# Shaping a nanobody against YukD

The surface this nanobody covers on YukD, a Lachnospiraceae protein of the WXG100 secretion system, consists of an exposed strand edge, a neighboring helix and the hydrophobic groove between them.

Target sequence: MDNKLIIRFRNVKLNQEYDIEVPADLTANELIYGLKNSFKLDINMDDPKECFLRAENPIALIRGEADLTSLGLRDGSVIFYEK

Starting nanobody: QVQLVESGGGVVQAGGSLRLSCAASGSNVIIPGMAWYRQAPGNVRRLVAAIQADDSSTNYEDSVRGRFTISRDNAENTVSLQMNSLKPEDTAIYYCNVIALRRTSNRISFSWGQGTQVTVSS

In silico complex, binder last:
Amino acid sequence: MDNKLIIRFRNVKLNQEYDIEVPADLTANELIYGLKNSFKLDINMDDPKECFLRAENPIALIRGEADLTSLGLRDGSVIFYEK
Amino acid sequence: QVQLVESGGGVVQAGGSLRLSCAASGSNVIIPGMAWYRQAPGNVRRLVAAIQADDSSTNYEDSVRGRFTISRDNAENTVSLQMNSLKPEDTAIYYCNVIALRRTSNRISFSWGQGTQVTVSS
Repeated sequence: MDNKLIIRFRNVKLNQEYDIEVPADLTANELIYGLKNSFKLDINMDDPKECFLRAENPIALIRGEADLTSLGLRDGSVIFYEK
Repeated sequence: QVQLVESGGGVVQAGGSLRLSCAASGSNVIIPGMAWYRQAPGNVRRLVAAIQADDSSTNYEDSVRGRFTISRDNAENTVSLQMNSLKPEDTAIYYCNVIALRRTSNRISFSWGQGTQVTVSS
């Protein structure tokens, strides 16, 4: 019953990469806020223009209340923090 | 593996108070952030409050600001949510969320508690 994804988080400016184990039903906003809180990312959650992360595999914007699998994420997807 | 033990939920009359607690345990992990979310029937799970480990900075959903206080005991890896002046709209399943970083790898895990019901009757 535990459907989980292993995705990669890359902080581009710091040249750091992490493998992230997440529940597949995690929403984009939950992911973004969790990363913001844990890594002190400069993301204004109240500004819709800023409340997203870019992904590859597939190319996508990660935002909103849709879950990660609905946004196309899968094992091996990469999300980026570029600020 | 990080284990989460939640406590403190229950039934209370409007205007009352409850204190939720969530203890996180696991070997060789750093827990930089802890949070509480809630899910009301028919709604998505939404952030209530979050706290960072290193500077204790906090963030609150607007509807709970001034009524709820999140706090963290870094020695015990425990996050608490003091909920005062409770209203019926606070009725929800409350979930503890931790993000754990393993010291021996660059792996992060998102962990949820089982959820604890809070019911506020009028």

Every structure and binding effect described here is predicted by computation, not measured. Residues are numbered sequentially along each chain, without an antibody numbering scheme. All mutations are in the nanobody, and each mutant is built on and compared with the baseline, the best design so far.

## The rim of the interface

The first mutant puts valine in place of Asn59, which has no steady contact, and tryptophan in place of Leu101, which rests on target Tyr18. It scores below the baseline. Val59 only grazes target Tyr33, and Trp101 finds no lasting partner. Losing the tyrosine contact may matter, though either mutation could be responsible.

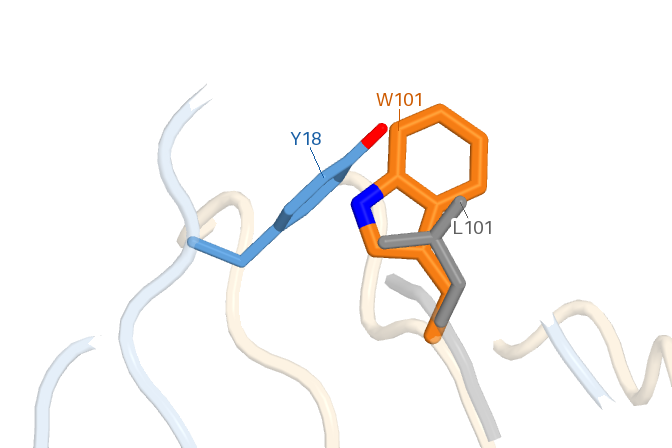
Tryptophan in place of Leu101 near target Tyr18, with the old side chain gray, the new one orange and the target blue. Each close-up shows one of several predicted models, with close polar atoms joined by dashes; the text follows the consensus of the predictions, so the two can differ.

Next comes glutamate in place of Asp54, which forms a salt bridge with target Lys40. This is predicted to be neutral, so the baseline stays. The bridge persists, suggesting that the flexible lysine accommodates either acid.

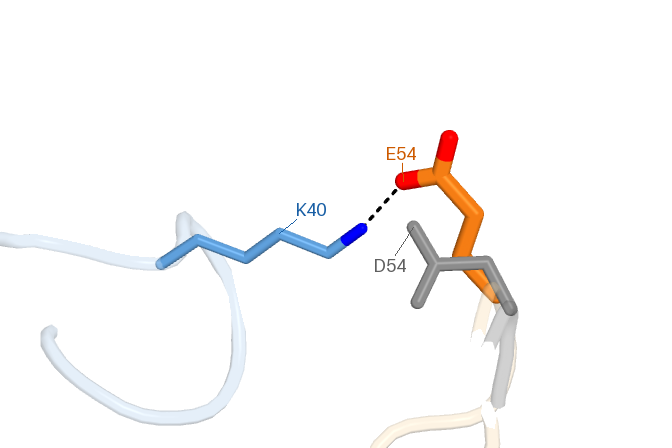
Glutamate in place of Asp54, with target Lys40.

## The helix end and the strand edge

Asparagine goes in place of Gln52, a CDR2 residue that lies against target Asn37 and Lys40 and hydrogen-bonds to the Asn37 backbone. The mutant scores above the baseline and replaces it. Asn52 keeps that bond and adds one from its own backbone to Asn37. Nanobody Ala50 now meets Asn37 too, and nanobody Arg107 pairs with target Asp19, although Asp54 loses its bridge. The shorter amide may let the loop sit closer to the helix.

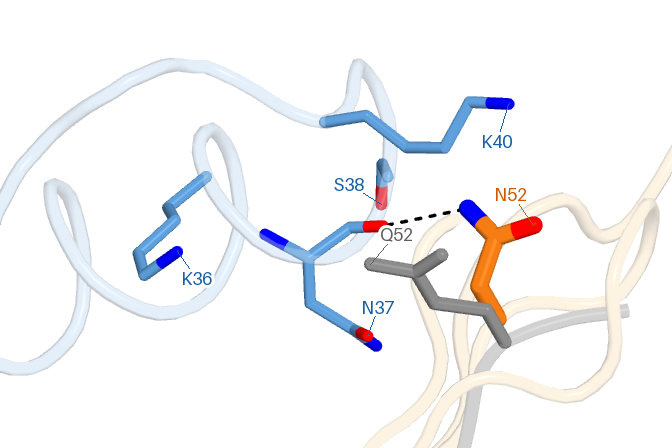
Asparagine in place of Gln52, with target Asn37, Ser38 and Lys40.

In CDR3, lysine in place of Asn106 accompanies threonine in place of Ile108. Both original residues touch target Tyr18 and bond to the strand's backbone, and Ile108 also reaches target Ile20 and Phe39. The pair is predicted to be strongly deleterious. Thr108 keeps the backbone bonds but loses the hydrophobic packing, Lys106 only brushes target Asp19, and Arg107 leaves that aspartate. A polar group probably suits this oily patch poorly, though the lysine may share the blame.

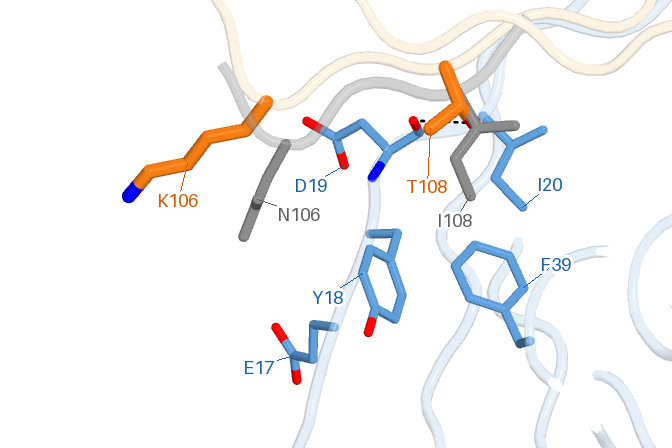
Threonine in place of Ile108 and lysine in place of Asn106, with target Tyr18, Asp19, Ile20 and Phe39.

Another mutant has glycine in place of Ala50, glutamate in place of Asn52 and phenylalanine in place of Asn106. The first two positions contact target Asn37, the third Tyr18 and Asp19. It scores level with the baseline and is set aside. Phe106 preserves its predecessor's contacts. Glu52 gives up the hydrogen bonds, while the backbone of nanobody Met34 gains one to Asn37, so losses and gains may cancel.

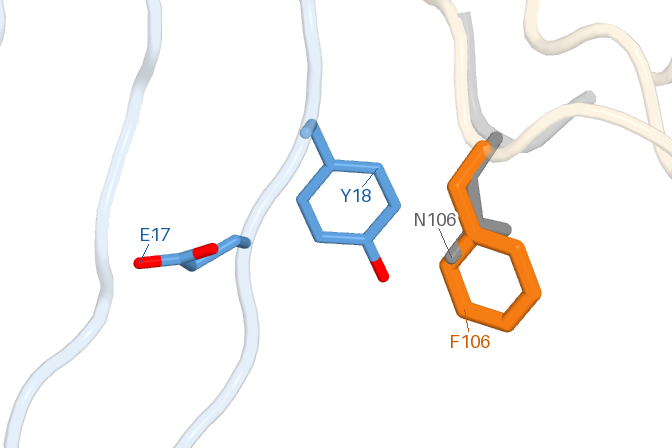
Phenylalanine in place of Asn106, with target Glu17 and Tyr18.

Asparagine in place of Gly33 adds a side chain where CDR1 skims target Asn37 and Ser38. The prediction is deleterious. Asn33 meets Asn37, but nanobody Pro32 and Tyr37 lose their helix contacts, as though the added bulk props the surfaces apart.

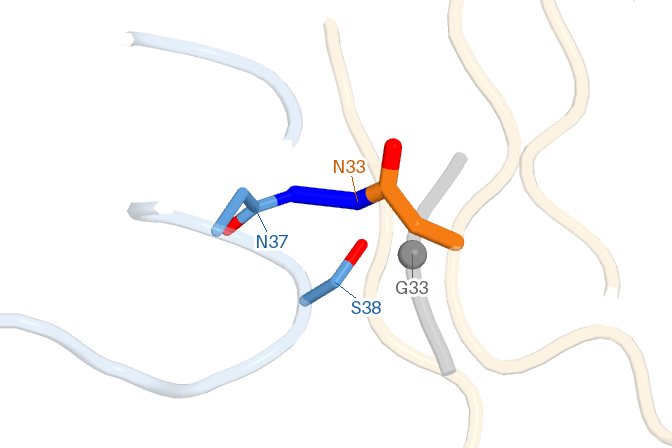
Asparagine in place of Gly33, with target Asn37 and Ser38.

Isoleucine in place of Leu101 revisits a contact with target Tyr18. The effect is predicted to be neutral, and leucine stays. Ile101 shifts onto target Phe39 while nanobody Asn106 loses its backbone bond, apparently an even trade.

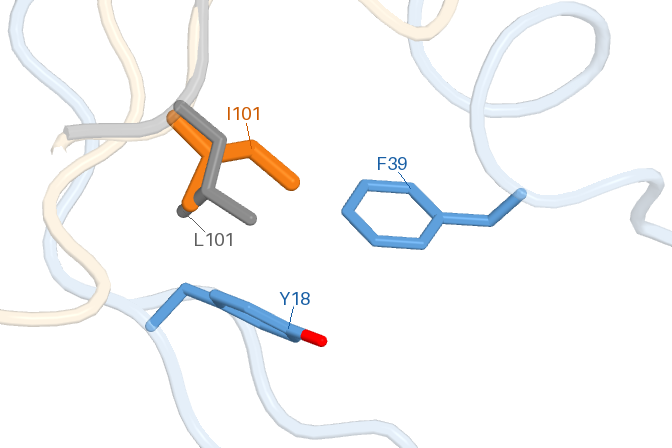
Isoleucine in place of Leu101, with target Tyr18 and Phe39.

## The groove and its borders

Phenylalanine in place of Ile51 is combined with aspartate in place of Phe110. The Ile51 backbone bonds to target Asn37, while Phe110 fills the groove among target Ile20, Val22, Leu26, Leu31, Gly34 and Leu35. This mutant scores far below the baseline. No reliable binding arrangement emerges, so its contacts are unknown. Burying a charge in that groove would be costly, but the two mutations cannot be separated.

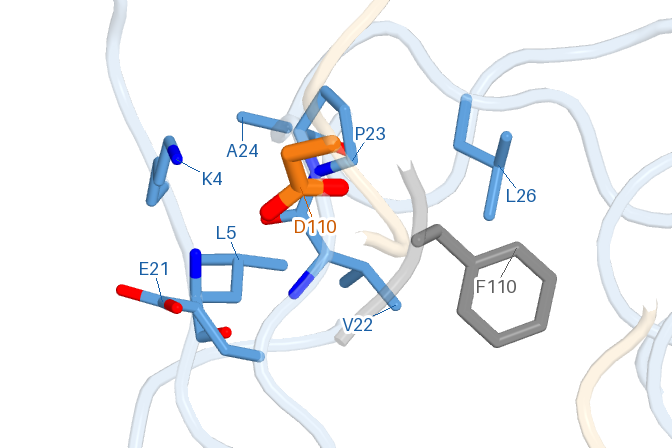
Aspartate in place of Phe110, overlaid on the baseline's pose near target Val22 and Leu26.

The next mutant carries glutamate in place of Asp55 and proline in place of both Arg107 and Ser109. Asp55 pairs with target Lys40, Arg107 contacts target Ile6 and pairs with Asp19, and Ser109 grazes target Glu21. The combination is predicted to be highly deleterious, and the model cannot place the nanobody with confidence. Prolines restrict the backbone and lack an amide hydrogen, so they plausibly disrupt the pairing of CDR3 with the strand.

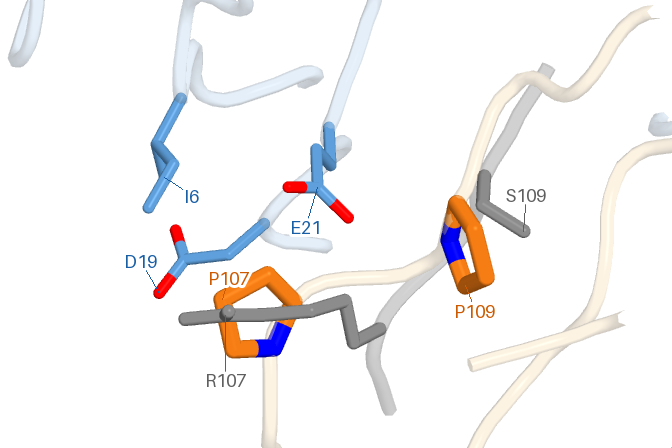
Proline in place of Arg107 and Ser109, with target Ile6, Asp19 and Glu21.

Threonine goes in place of Ile99, which sits against target Gly34. It scores about the same as the baseline and is not kept. Thr99 hydrogen-bonds to target Ser38, perhaps offsetting the lost hydrophobic contact.

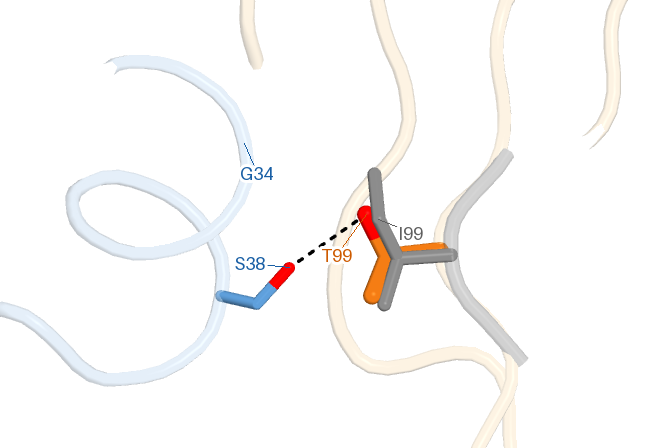
Threonine in place of Ile99, with target Gly34 and Ser38.

Leucine in place of Ile51 and proline in place of Asn52 alter residues that both hydrogen-bond to target Asn37. The mutant scores far below the baseline. Leu51 retains its backbone bond, but Pro52 hardly reaches Asn37 and nanobody Ala50 loses contact. Proline is the likelier cause, since it cannot donate a hydrogen bond and may bend the loop.

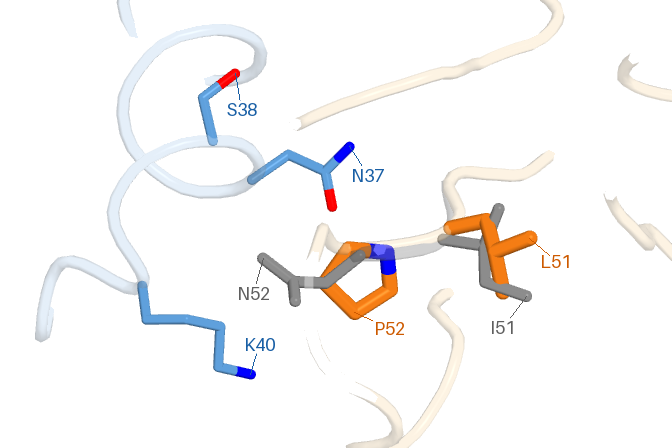
Proline in place of Asn52 and leucine in place of Ile51, with target Asn37, Ser38 and Lys40.

Three aromatic residues arrive together: tyrosine in place of Gly33 beside the helix, phenylalanine in place of Asn106 on target Tyr18, and tyrosine in place of Phe110 in the groove. The predicted effect is strongly deleterious. Tyr110 bonds to the backbone of target Leu31 and Leu35, and the nanobody's new Tyr33 presses on the helix, yet nanobody Tyr37, Val44 and Ala50 lose contacts. Crowding at position 33 or a buried hydroxyl could explain this; Phe106 appeared earlier in a neutral mutant.

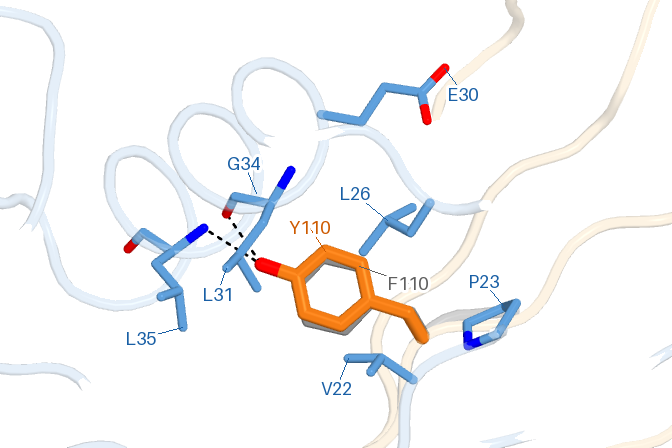
Tyrosine in place of Phe110, with target Val22, Leu26, Leu31, Gly34 and Leu35.

## Along the strand and across the helix

Valine goes in place of Ile108, which lies on target Tyr18, Ile20 and Phe39, and threonine in place of Ser109, which skims target Glu21. The pair is predicted to be beneficial and becomes the baseline. Val108 retains the packing and backbone bonds, Thr109 settles against Glu21, and nanobody Arg107 switches its salt bridge from Asp19 to Glu21. Both new residues favor strand conformations, and valine, unlike the earlier threonine, keeps position 108 hydrophobic.

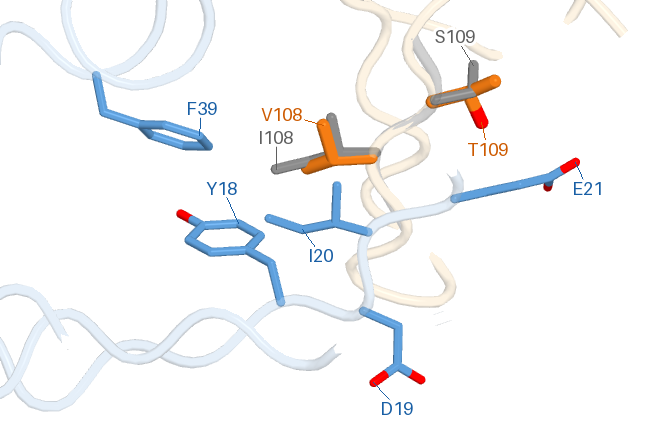
Valine in place of Ile108 and threonine in place of Ser109, with target Tyr18, Ile20, Glu21 and Phe39.

A further mutant has leucine in place of Pro32, glycine in place of Ser56 and valine in place of Ile99. Pro32 touches target Ser38, Ile99 touches target Gly34 and Ser38, and Ser56 has no stable partner. It scores above the baseline, and all three mutations carry forward. Leu32 extends to target Phe39, Val99 stays on Ser38 and Gly56 makes no steady contact, while nanobody Leu101 and Asn106 release the strand. The added hydrophobic contact is a plausible, though unisolated, source of the gain.

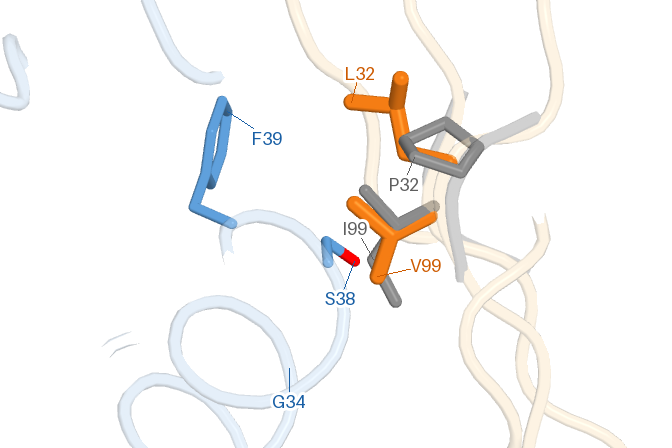
Valine in place of Ile99 and leucine in place of Pro32, with target Gly34, Ser38 and Phe39.

Serine in place of Asn52 comes with proline in place of Arg102 and leucine in place of Arg107. Asn52 bonds to target Asn37 and Ser38, Arg102 brushes target Glu21, and Arg107 forms a salt bridge with it. This scores below the baseline. Ser52 keeps only the bond from its own backbone, Pro102 has no steady contact, and Leu107 lies on the strand without a charge. The lost polar interactions probably contribute.

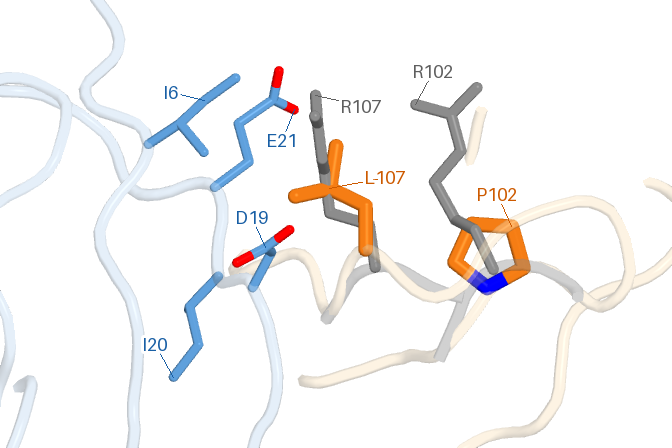
Leucine in place of Arg107 and proline in place of Arg102, with target Ile6, Asp19, Ile20 and Glu21.

Leucine in place of Asn52 joins glycine in place of Asp55, changing the residue bonded to the helix end and the salt-bridge partner of target Lys40. The mutant is predicted to be deleterious. Leu52 touches target Asn37, Ser38 and Lys40 without hydrogen bonding, and Gly55 loses contact. Packing alone seems a poor substitute on this polar surface.

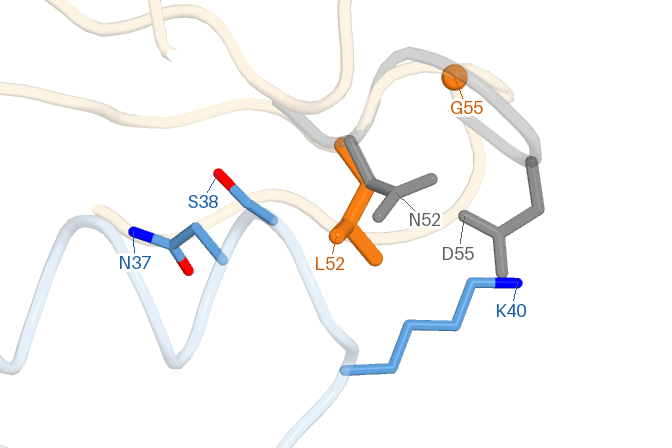
Leucine in place of Asn52 and glycine in place of Asp55, with target Asn37, Ser38 and Lys40.

## The whole interface

The best design carries Leu32, Asn52, Gly56, Val99, Val108 and Thr109. It scores far above the starting nanobody, with a confidently modeled interface.

Final nanobody: QVQLVESGGGVVQAGGSLRLSCAASGSNVIILGMAWYRQAPGNVRRLVAAINADDGSTNYEDSVRGRFTISRDNAENTVSLQMNSLKPEDTAIYYCNVVALRRTSNRVTFSWGQGTQVTVSS

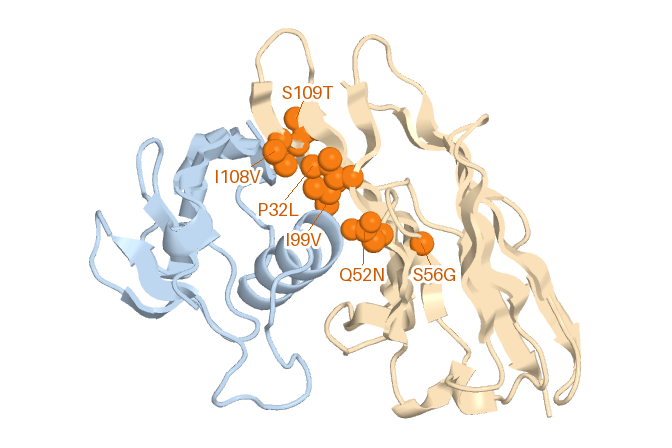
The final complex, with the target pale blue, the nanobody pale orange and the mutated side chains as orange spheres.

The predictions favor a CDR3 that pairs with the backbone of target Asp19 and Glu21, offering phenylalanine at 110 to the groove, a branched hydrophobic residue at 108 to Tyr18 and Ile20, and arginine at 107 to the strand's acids. At the helix end they favor asparagine at 52, an acid near target Lys40, leucine at 32 against target Phe39 and glycine at 33. Framework Tyr37, Arg45, Arg46 and Trp112 also contact the target but were never varied.

They disfavor a side chain at 33 and, on the evidence of combined mutations, polar groups at 108 or 110, prolines at 52, 107 or 109, and the loss of charge at 55 or 107.